The target was a hemerythrin family protein from Clostridia.

Target sequence: MKALFTPSLLTGDEMIDTHHKELFKRANDLFESIENKESAEKVQETLGFLADYTTYHFSEEEKLMEEVQYPKTEDHKKMHAALVEDVKNLALKLAAEGPTKDFEDQVNQKVVEWLYTHIKVNDQELAEYKNVRSQMDNLQ

Starting binder sequence: QSKLEKKEKKLKKFFKLQKLFEKYLKRMKERSEEYGDYELSEEEYRKTVEAVYEIIEKVLEKILKSQ

The predicted pose of the binder on its target:
């Protein structure tokens, strides 16, 4: 399993794009730990790194939304909270059942595919809004 | 140099940016239609349009009031 960060996922915002690349890297580290049959402890640690960076990235993105008074801030935050909950449920699943193929498939479906759609629909829109809003504000 | 020339330059940039904001709103609606699992309600779209035009109007007022 591999999460591919393609150029089509770029938002044009340096901070957001850097964070998104790191998220995909950490998802791949998790897939590799499972495929290399690393210990359950190591797989759990790798999921923890992904979860921690997800929380960090969403916190930074939400700060950005507040800074630019993004009209869709509250809807965007709800989407972030939903992923955080799904990652928590994946951690519980991993602890209960181990790093099965079903677990790997659920990570791909609930995190990687979710990120792809969220970036294409929501984060590219946020980056576009920020760019225009910043230029408008600089006209004052 | 003149206050009029500076105001004219700001207005030209303003209208260009207004056009970009309007494209942003159009792309927001198009993305909602393209990704069927993501649904933008009519109320959410209307509120976003209103917020964007409020910003546009405030910036225009500041440019015009700059003497």
């Amino acid at each position: 399993m591999k999460a591919l960060f393609t150029p089509s996922l770029l938002t044009g915002d340096e901070m957001i794009d850097t964070h998104h690349k790191e998220l995909f890297k950490r998802a791949n580290d998790l897939f590799e730990s499972i495929e290399n049959k690393e210990s359950a402890e190591k797989v759990q640690e790798t999921l923890g790194f992904l979860a921690d960076y997800t929380t960090y990235h969403f916190s930074e993105e939400e700060k950005l939304m507040e800074e630019v008074q993004y009209p869709k801030t509250e809807d965007h935050k709800k989407m972030h909270a939903a992923l955080v909950e799904d990652v928590k449920n994946l951690a519980l699943k991993l602890a209960a059942e181990g790093p099965t193929k079903d677990f790997e498939d659920q990570v791909n479906q609930k995190v990687v595919e979710w990120l792809y759609t969220h970036i294409k629909v929501n984060d590219q829109e946020l980056a576009e809004y920020k760019n225009v809003r910043s230029q408008m504000d600089n006209l004052q | 140099q003149s206050k009029l020339e500076k105001k004219e330059k700001k207005l030209k940039k303003f209208f260009k940016l207004q056009k970009l904001f309007e494209k942003y709103l159009k792309r927001m609606k198009e993305r909602s239609e393209e990704y069927g699992d993501y649904e933008l309600s009519e109320e959410e779209y209307r509120k976003t349009v209103e917020a964007v035009y409020e910003i546009i109007e405030k910036v225009l007022e500041k440019i015009l009031k700059s003497q």

All structures were computer models, and every effect on binding was predicted from them rather than measured.

## Variant 1

L20K, in the binder's first helix, left predicted binding essentially unchanged. Like leucine, lysine lay against target V132, probably using the hydrocarbon portion of its side chain. The starting sequence remained the working design.

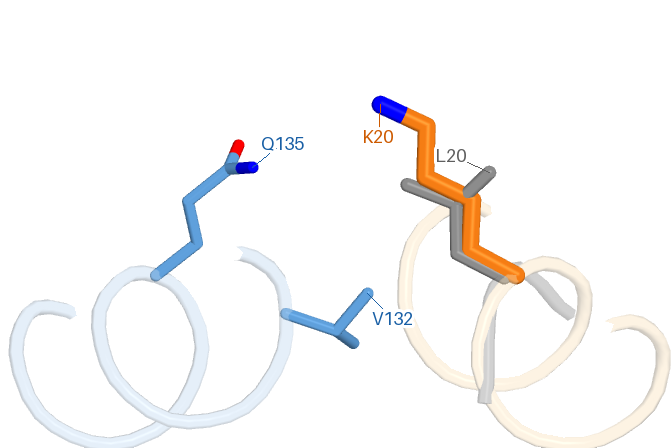
L20K beside target V132 and Q135, with the old side chain in gray, the new in orange and target residues in blue. Only one of the repeated predictions is pictured each time, with dashes for its possible hydrogen bonds; some don't hold up in repeat predictions, and the text doesn't count them.

## Variant 2

L20F and F21I together brought a large predicted loss and were discarded. Binder L20 had touched only target V132, whereas F21 had nestled among target Y129, V132, R133 and M136. The variant could not be placed reliably on the target. A shorter, branched isoleucine may have filled that site poorly, although the added bulk at position 20 could also have contributed.

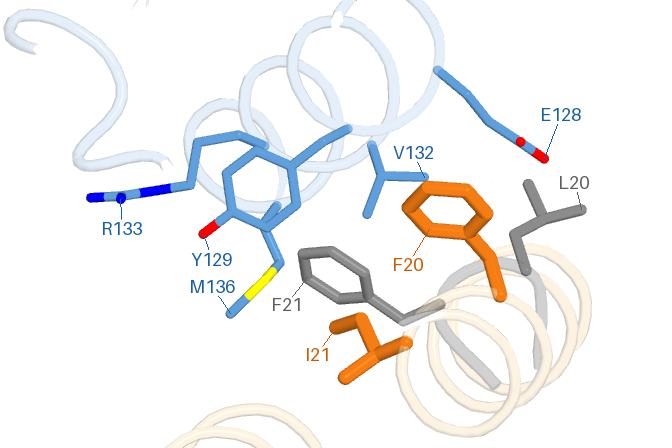
L20F and F21I with target Y129, V132, R133 and M136.

## Variant 3

V59D, in the second helix, was predicted to bind far more weakly and was rejected. Valine had rested against target M136 and L139. Aspartate lost this hydrophobic contact and sat near target D137, suggesting repulsion between like charges. A new hydrogen bond from binder Y24 to target E125 did not compensate.

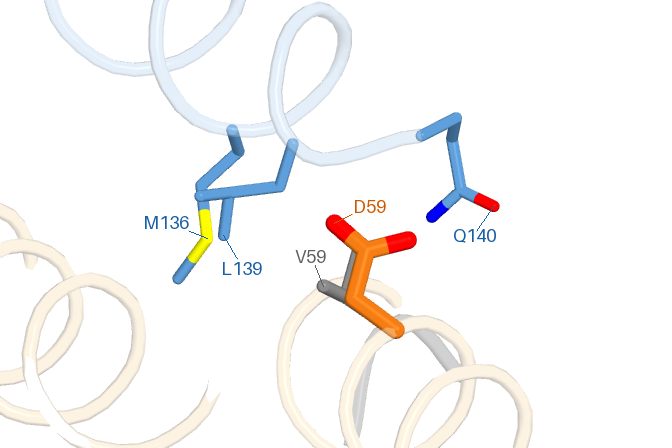
V59D near target M136, L139 and Q140.

## Variant 4

Combining F14N with I55S caused a large predicted loss, so neither was kept. Binder F14 had covered target M136 and L139, and I55 had leaned on target R133. No dependable binding arrangement emerged. Both mutations replaced hydrophobic side chains with smaller polar ones, plausibly removing packing from both helices at once.

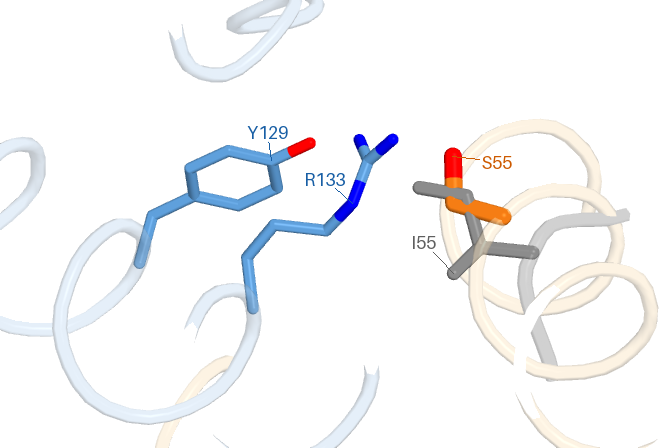
I55S, laid onto the earlier design's pose, with target Y129 and R133.

## Variant 5

With Q18W and I63W, predicted binding weakened sharply, and the pair was dropped. Binder Q18 had only grazed target M136, as I63 had target L139. The tryptophans may have crowded the interface or the binder's own fold, but without a trustworthy model of the complex the cause remained unresolved.

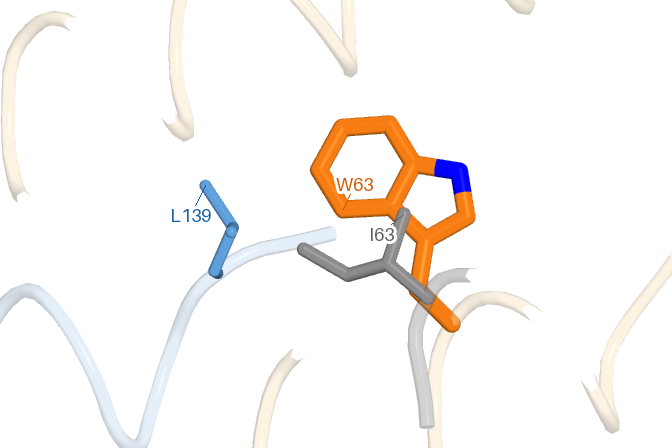
I63W beside target L139.

## Variant 6

F21M, Y24L and I63V produced no clear predicted change and were not adopted. Binder M21 still reached target Y129, V132 and M136, though not R133, suggesting that a flexible hydrophobic chain could stand in for the ring. L24 kept target E128 and Y129 but lost E125. V63 settled against target L139, whose backbone gained a hydrogen bond from binder K10, while binder F14 and R31 lost some packing. These changes may have offset one another.

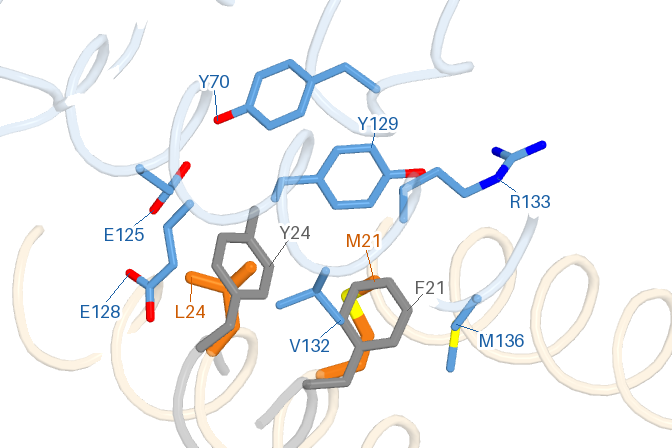
F21M and Y24L with target E125, E128, Y129, V132, R133 and M136.

## Variant 7

A large predicted loss followed F21R, M28F and A51F, and the working design stood. Binder M28 had contacted target K72 and E125, and A51 target P71. The new contacts could not be modelled reliably. Arginine at position 21 would bring a positive charge into a largely hydrophobic site beside target R133, a plausible cause that could not be separated from the added phenylalanines.

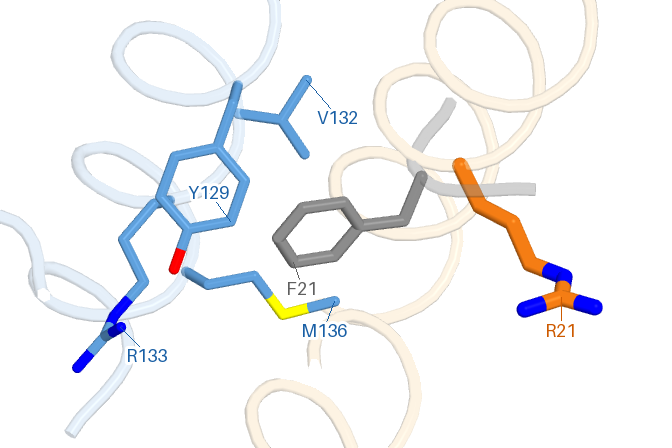
F21R, laid onto the earlier design's pose, with target Y129, V132, R133 and M136.

## Variant 8

T48V with V59S gave a predicted gain and became the working design. Binder V48 retained threonine's contact with target P71 and also reached K72, offering this loop a wholly nonpolar surface. S59 kept target M136 but gave up L139; unlike aspartate, it brought no charge near target D137. Elsewhere, binder I56 met target M136, and target E125 gained a salt bridge from binder R31 and a hydrogen bond from binder Y38. Neither mutation could be credited alone.

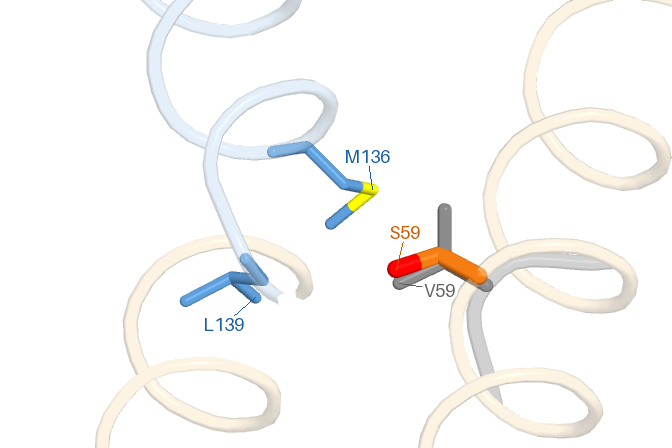
V59S beside target M136 and L139.

## Variant 9

The variant carrying K10H, F21R and Y38R was predicted to bind much more weakly and was set aside. Binder K10 had only brushed target L139 and Q140, but Y38, in the loop between the helices, had touched target V121 and formed hydrogen bonds with K72 and E125. No credible complex was obtained. F21R again came under suspicion, although losing the tyrosine's interactions could also have mattered.

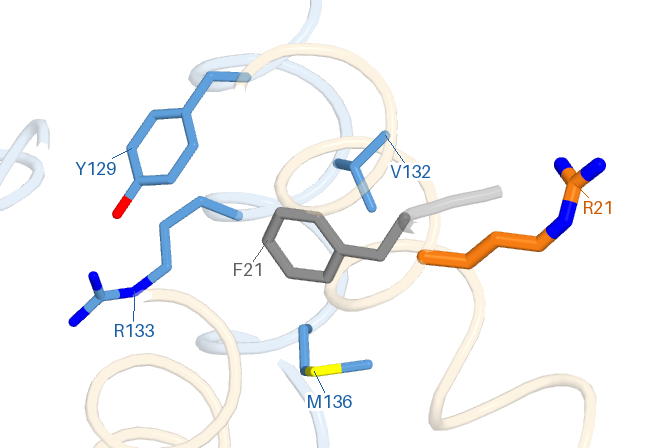
F21R, superposed on the earlier design's pose, among target Y129, V132, R133 and M136.

## Variant 10

Y24W alone was predicted to bind more tightly and was carried forward. Tryptophan preserved tyrosine's packing with target E125, E128 and Y129, extended it to Y70, and formed a hydrogen bond to the E125 backbone. Its broader ring and indole NH probably explained the gain. Binder Y38 meanwhile exchanged its hydrogen bonds for packing against target M79, T117 and N122, and binder V48 lost target K72.

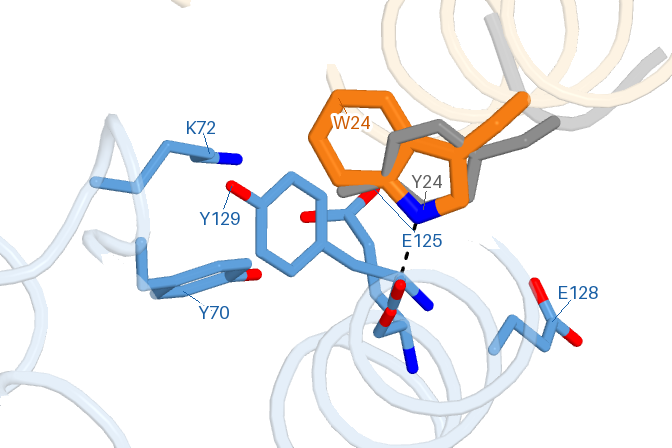
Y24W with target Y70, K72, E125, E128 and Y129.

## Variant 11

K13D, F21Y and Y35M led to a large predicted loss and were not retained. Binder position 13 still touched target L139, and position 35 target V121, while Y21 lost target R133. Binder Y38 and I56 also shed contacts. These modest changes did not explain the size of the loss, especially as M21 had also lacked the R133 contact. Burial of the new hydroxyl or carboxylate was one possibility.

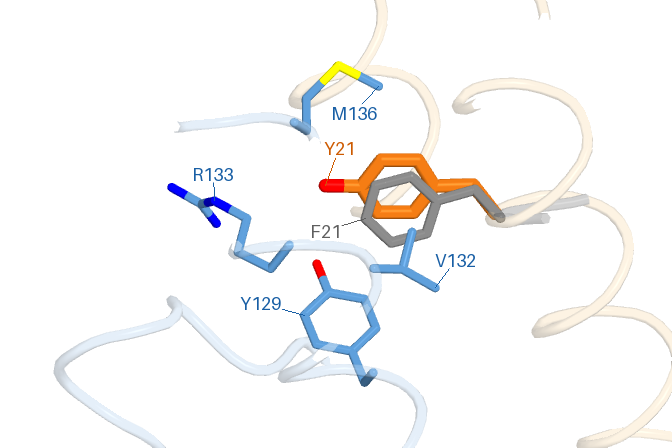
F21Y among target Y129, V132, R133 and M136.

## Variant 12

Predicted binding fell steeply with K13L, I55V and I56E, leaving the working design unchanged. The binder shifted on the target: position 13 moved from target L139 to V132, Q135 and M136, and position 55 from target R133 to P71. Binder E56 lacked isoleucine's contact with target M136, and F14 lost both M136 and L139. Either a charge in this hydrophobic region or the new leucine might have encouraged the displacement.

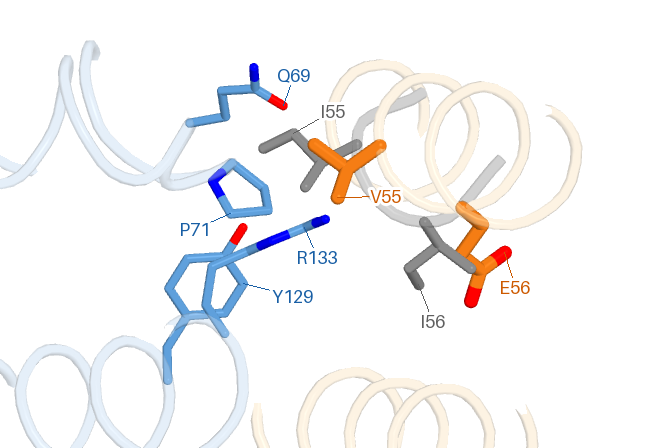
I55V and I56E, with the old binder laid onto the new pose, near target P71, Y129 and R133.

## Variant 13

R31Q with Y38I was predicted to bind more weakly and was rejected. Binder R31 had formed salt bridges with target E125 and E128. Neutral glutamine lost them, although it kept target V121 and made a hydrogen bond to the K120 backbone. Binder I38 retained target M79 but not T117, V121 or N122. Poorer charge pairing and reduced packing could each have contributed.

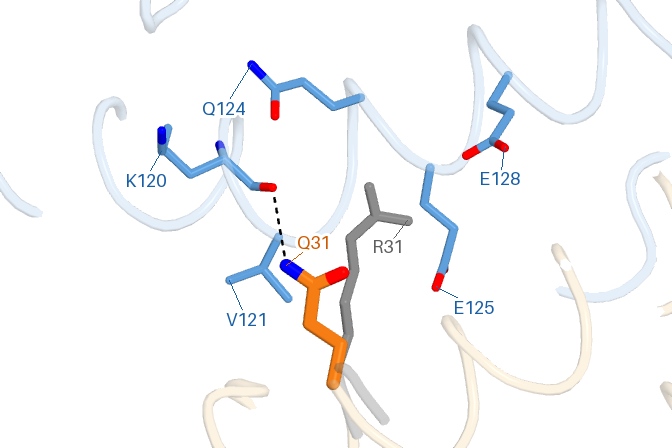
R31Q with target K120, V121, E125 and E128.

## Variant 14

K10Y and K62M resulted in a predicted loss and were not kept. Binder K10 had by then formed a hydrogen bond to the backbone of target L139, a residue that tyrosine scarcely reached. M62 preserved lysine's contact with target Q140, while binder I56 lost target M136. The missing hydrogen bond was a plausible, though unisolated, cause.

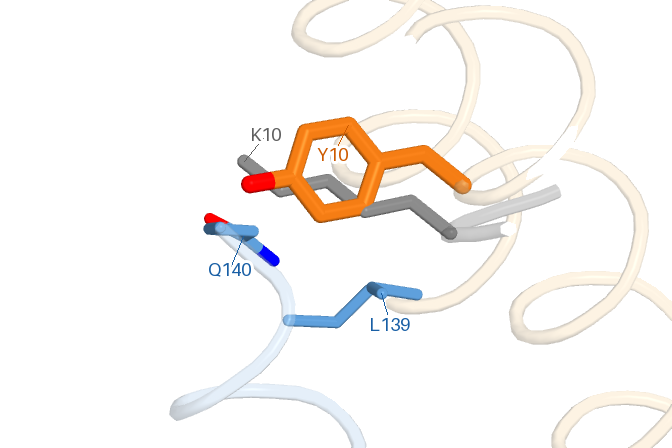
K10Y near target L139 and Q140.

## Variant 15

E44R and A51F left predicted binding about level, and the working design was retained. Binder E44 had sat close to the similarly charged target D75. Arginine made a salt bridge there and a hydrogen bond to the backbone of target P71, while binder F51 added target Q69 to alanine's contact with P71. The contacts did not reveal why this apparently favorable chemistry brought no benefit.

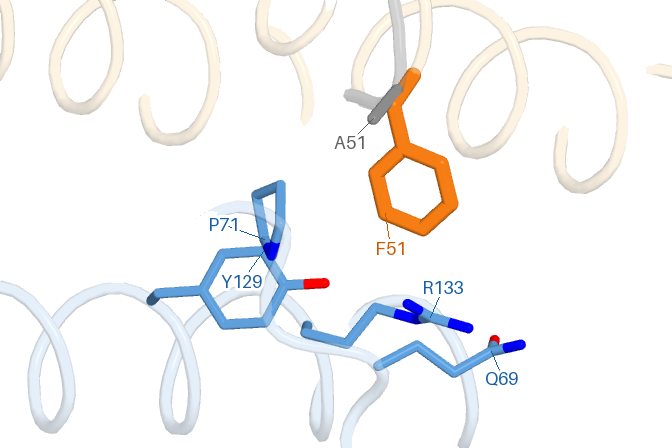
A51F with target Q69, P71, Y129 and R133.

## Variant 16

E39Y, together with E44R and A51F, yielded a predicted gain and became the working design. Binder E39, in the loop, had made no lasting target contact. Tyrosine lay against target V121 and E125 and formed hydrogen bonds with K72 and E125. Binder R44 again paired with target D75, which L40 now also touched, and F51 met target P71. Binder R31 lost its salt bridge to target E128 but gained a hydrogen bond to the V121 backbone. Comparison with variant 15 attributed the gain to E39Y, at least alongside the other two mutations.

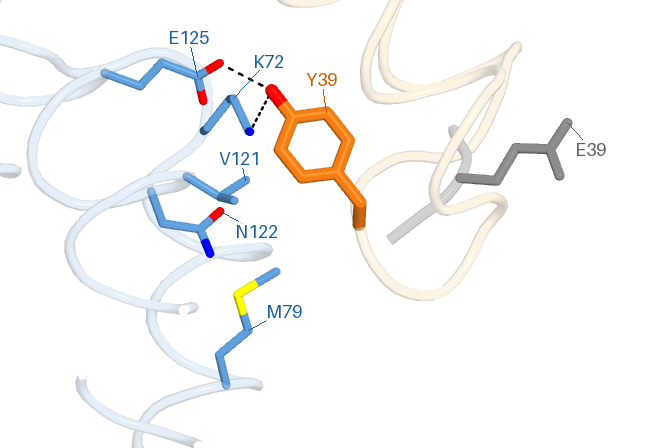
E39Y, with the old binder laid onto the new pose, beside target K72, V121 and E125.

## Variant 17

S59A with K62M made no appreciable predicted difference and was not adopted. Alanine touched target M136 as serine had, suggesting that the hydroxyl was dispensable, while binder M62 only skimmed target Q140. This tolerance of K62M pointed tentatively to K10Y as the cause of the loss in variant 14.

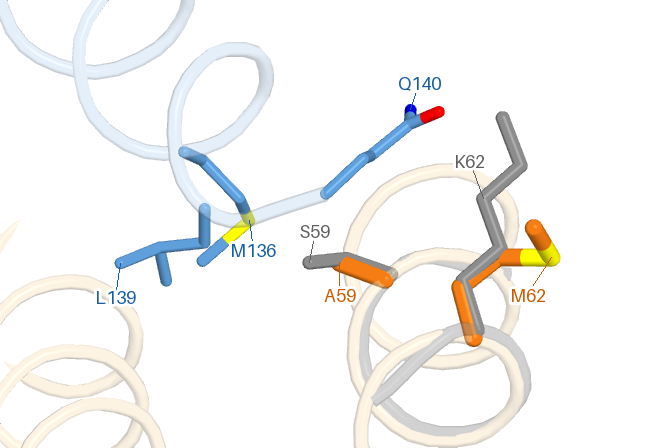
S59A and K62M with target M136, L139 and Q140.

## The final design and the target's preferences

Variant 16 was the best design overall. It carried Y24W, E39Y, E44R, T48V, A51F and V59S, had a confidently modelled interface, and was predicted to bind far more tightly than the starting binder.

Final sequence: QSKLEKKEKKLKKFFKLQKLFEKWLKRMKERSEEYGDYYLSEERYRKVVEFVYEIIEKSLEKILKSQ

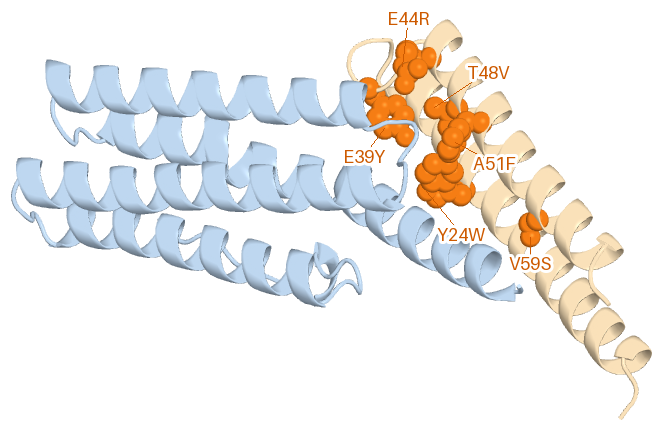
The final complex, with the target in pale blue, the binder in pale orange and side chains differing from the start as orange spheres.

The predictions favored hydrophobic coverage of the target helix bearing Y129, V132, M136 and L139, supplied by binder F14, L17, F21, I55 and I56. Position 21 appeared to need a sizeable nonpolar side chain, phenylalanine or possibly methionine. Around target E125, the best-supported gains came from aromatics that could both pack and form hydrogen bonds: binder W24 and Y39.

The favored design also placed binder R27 and R31 opposite target E128 and E125, and binder K10 by the L139 backbone. Binder V48 and F51 covered target P71, and R44 paired with target D75, although none showed an individual benefit. Binder positions 20 and 62 appeared more permissive, and position 59 accepted small, uncharged residues.

The clearest choice to avoid was aspartate at binder position 59, near target D137. Less certainly, because they were tested only in combinations, the predictions disfavored arginine, isoleucine or tyrosine at 21, polar replacements at 14, 55 and 56, tryptophans at 18 and 63, and removal of the positive charges at 10 and 31.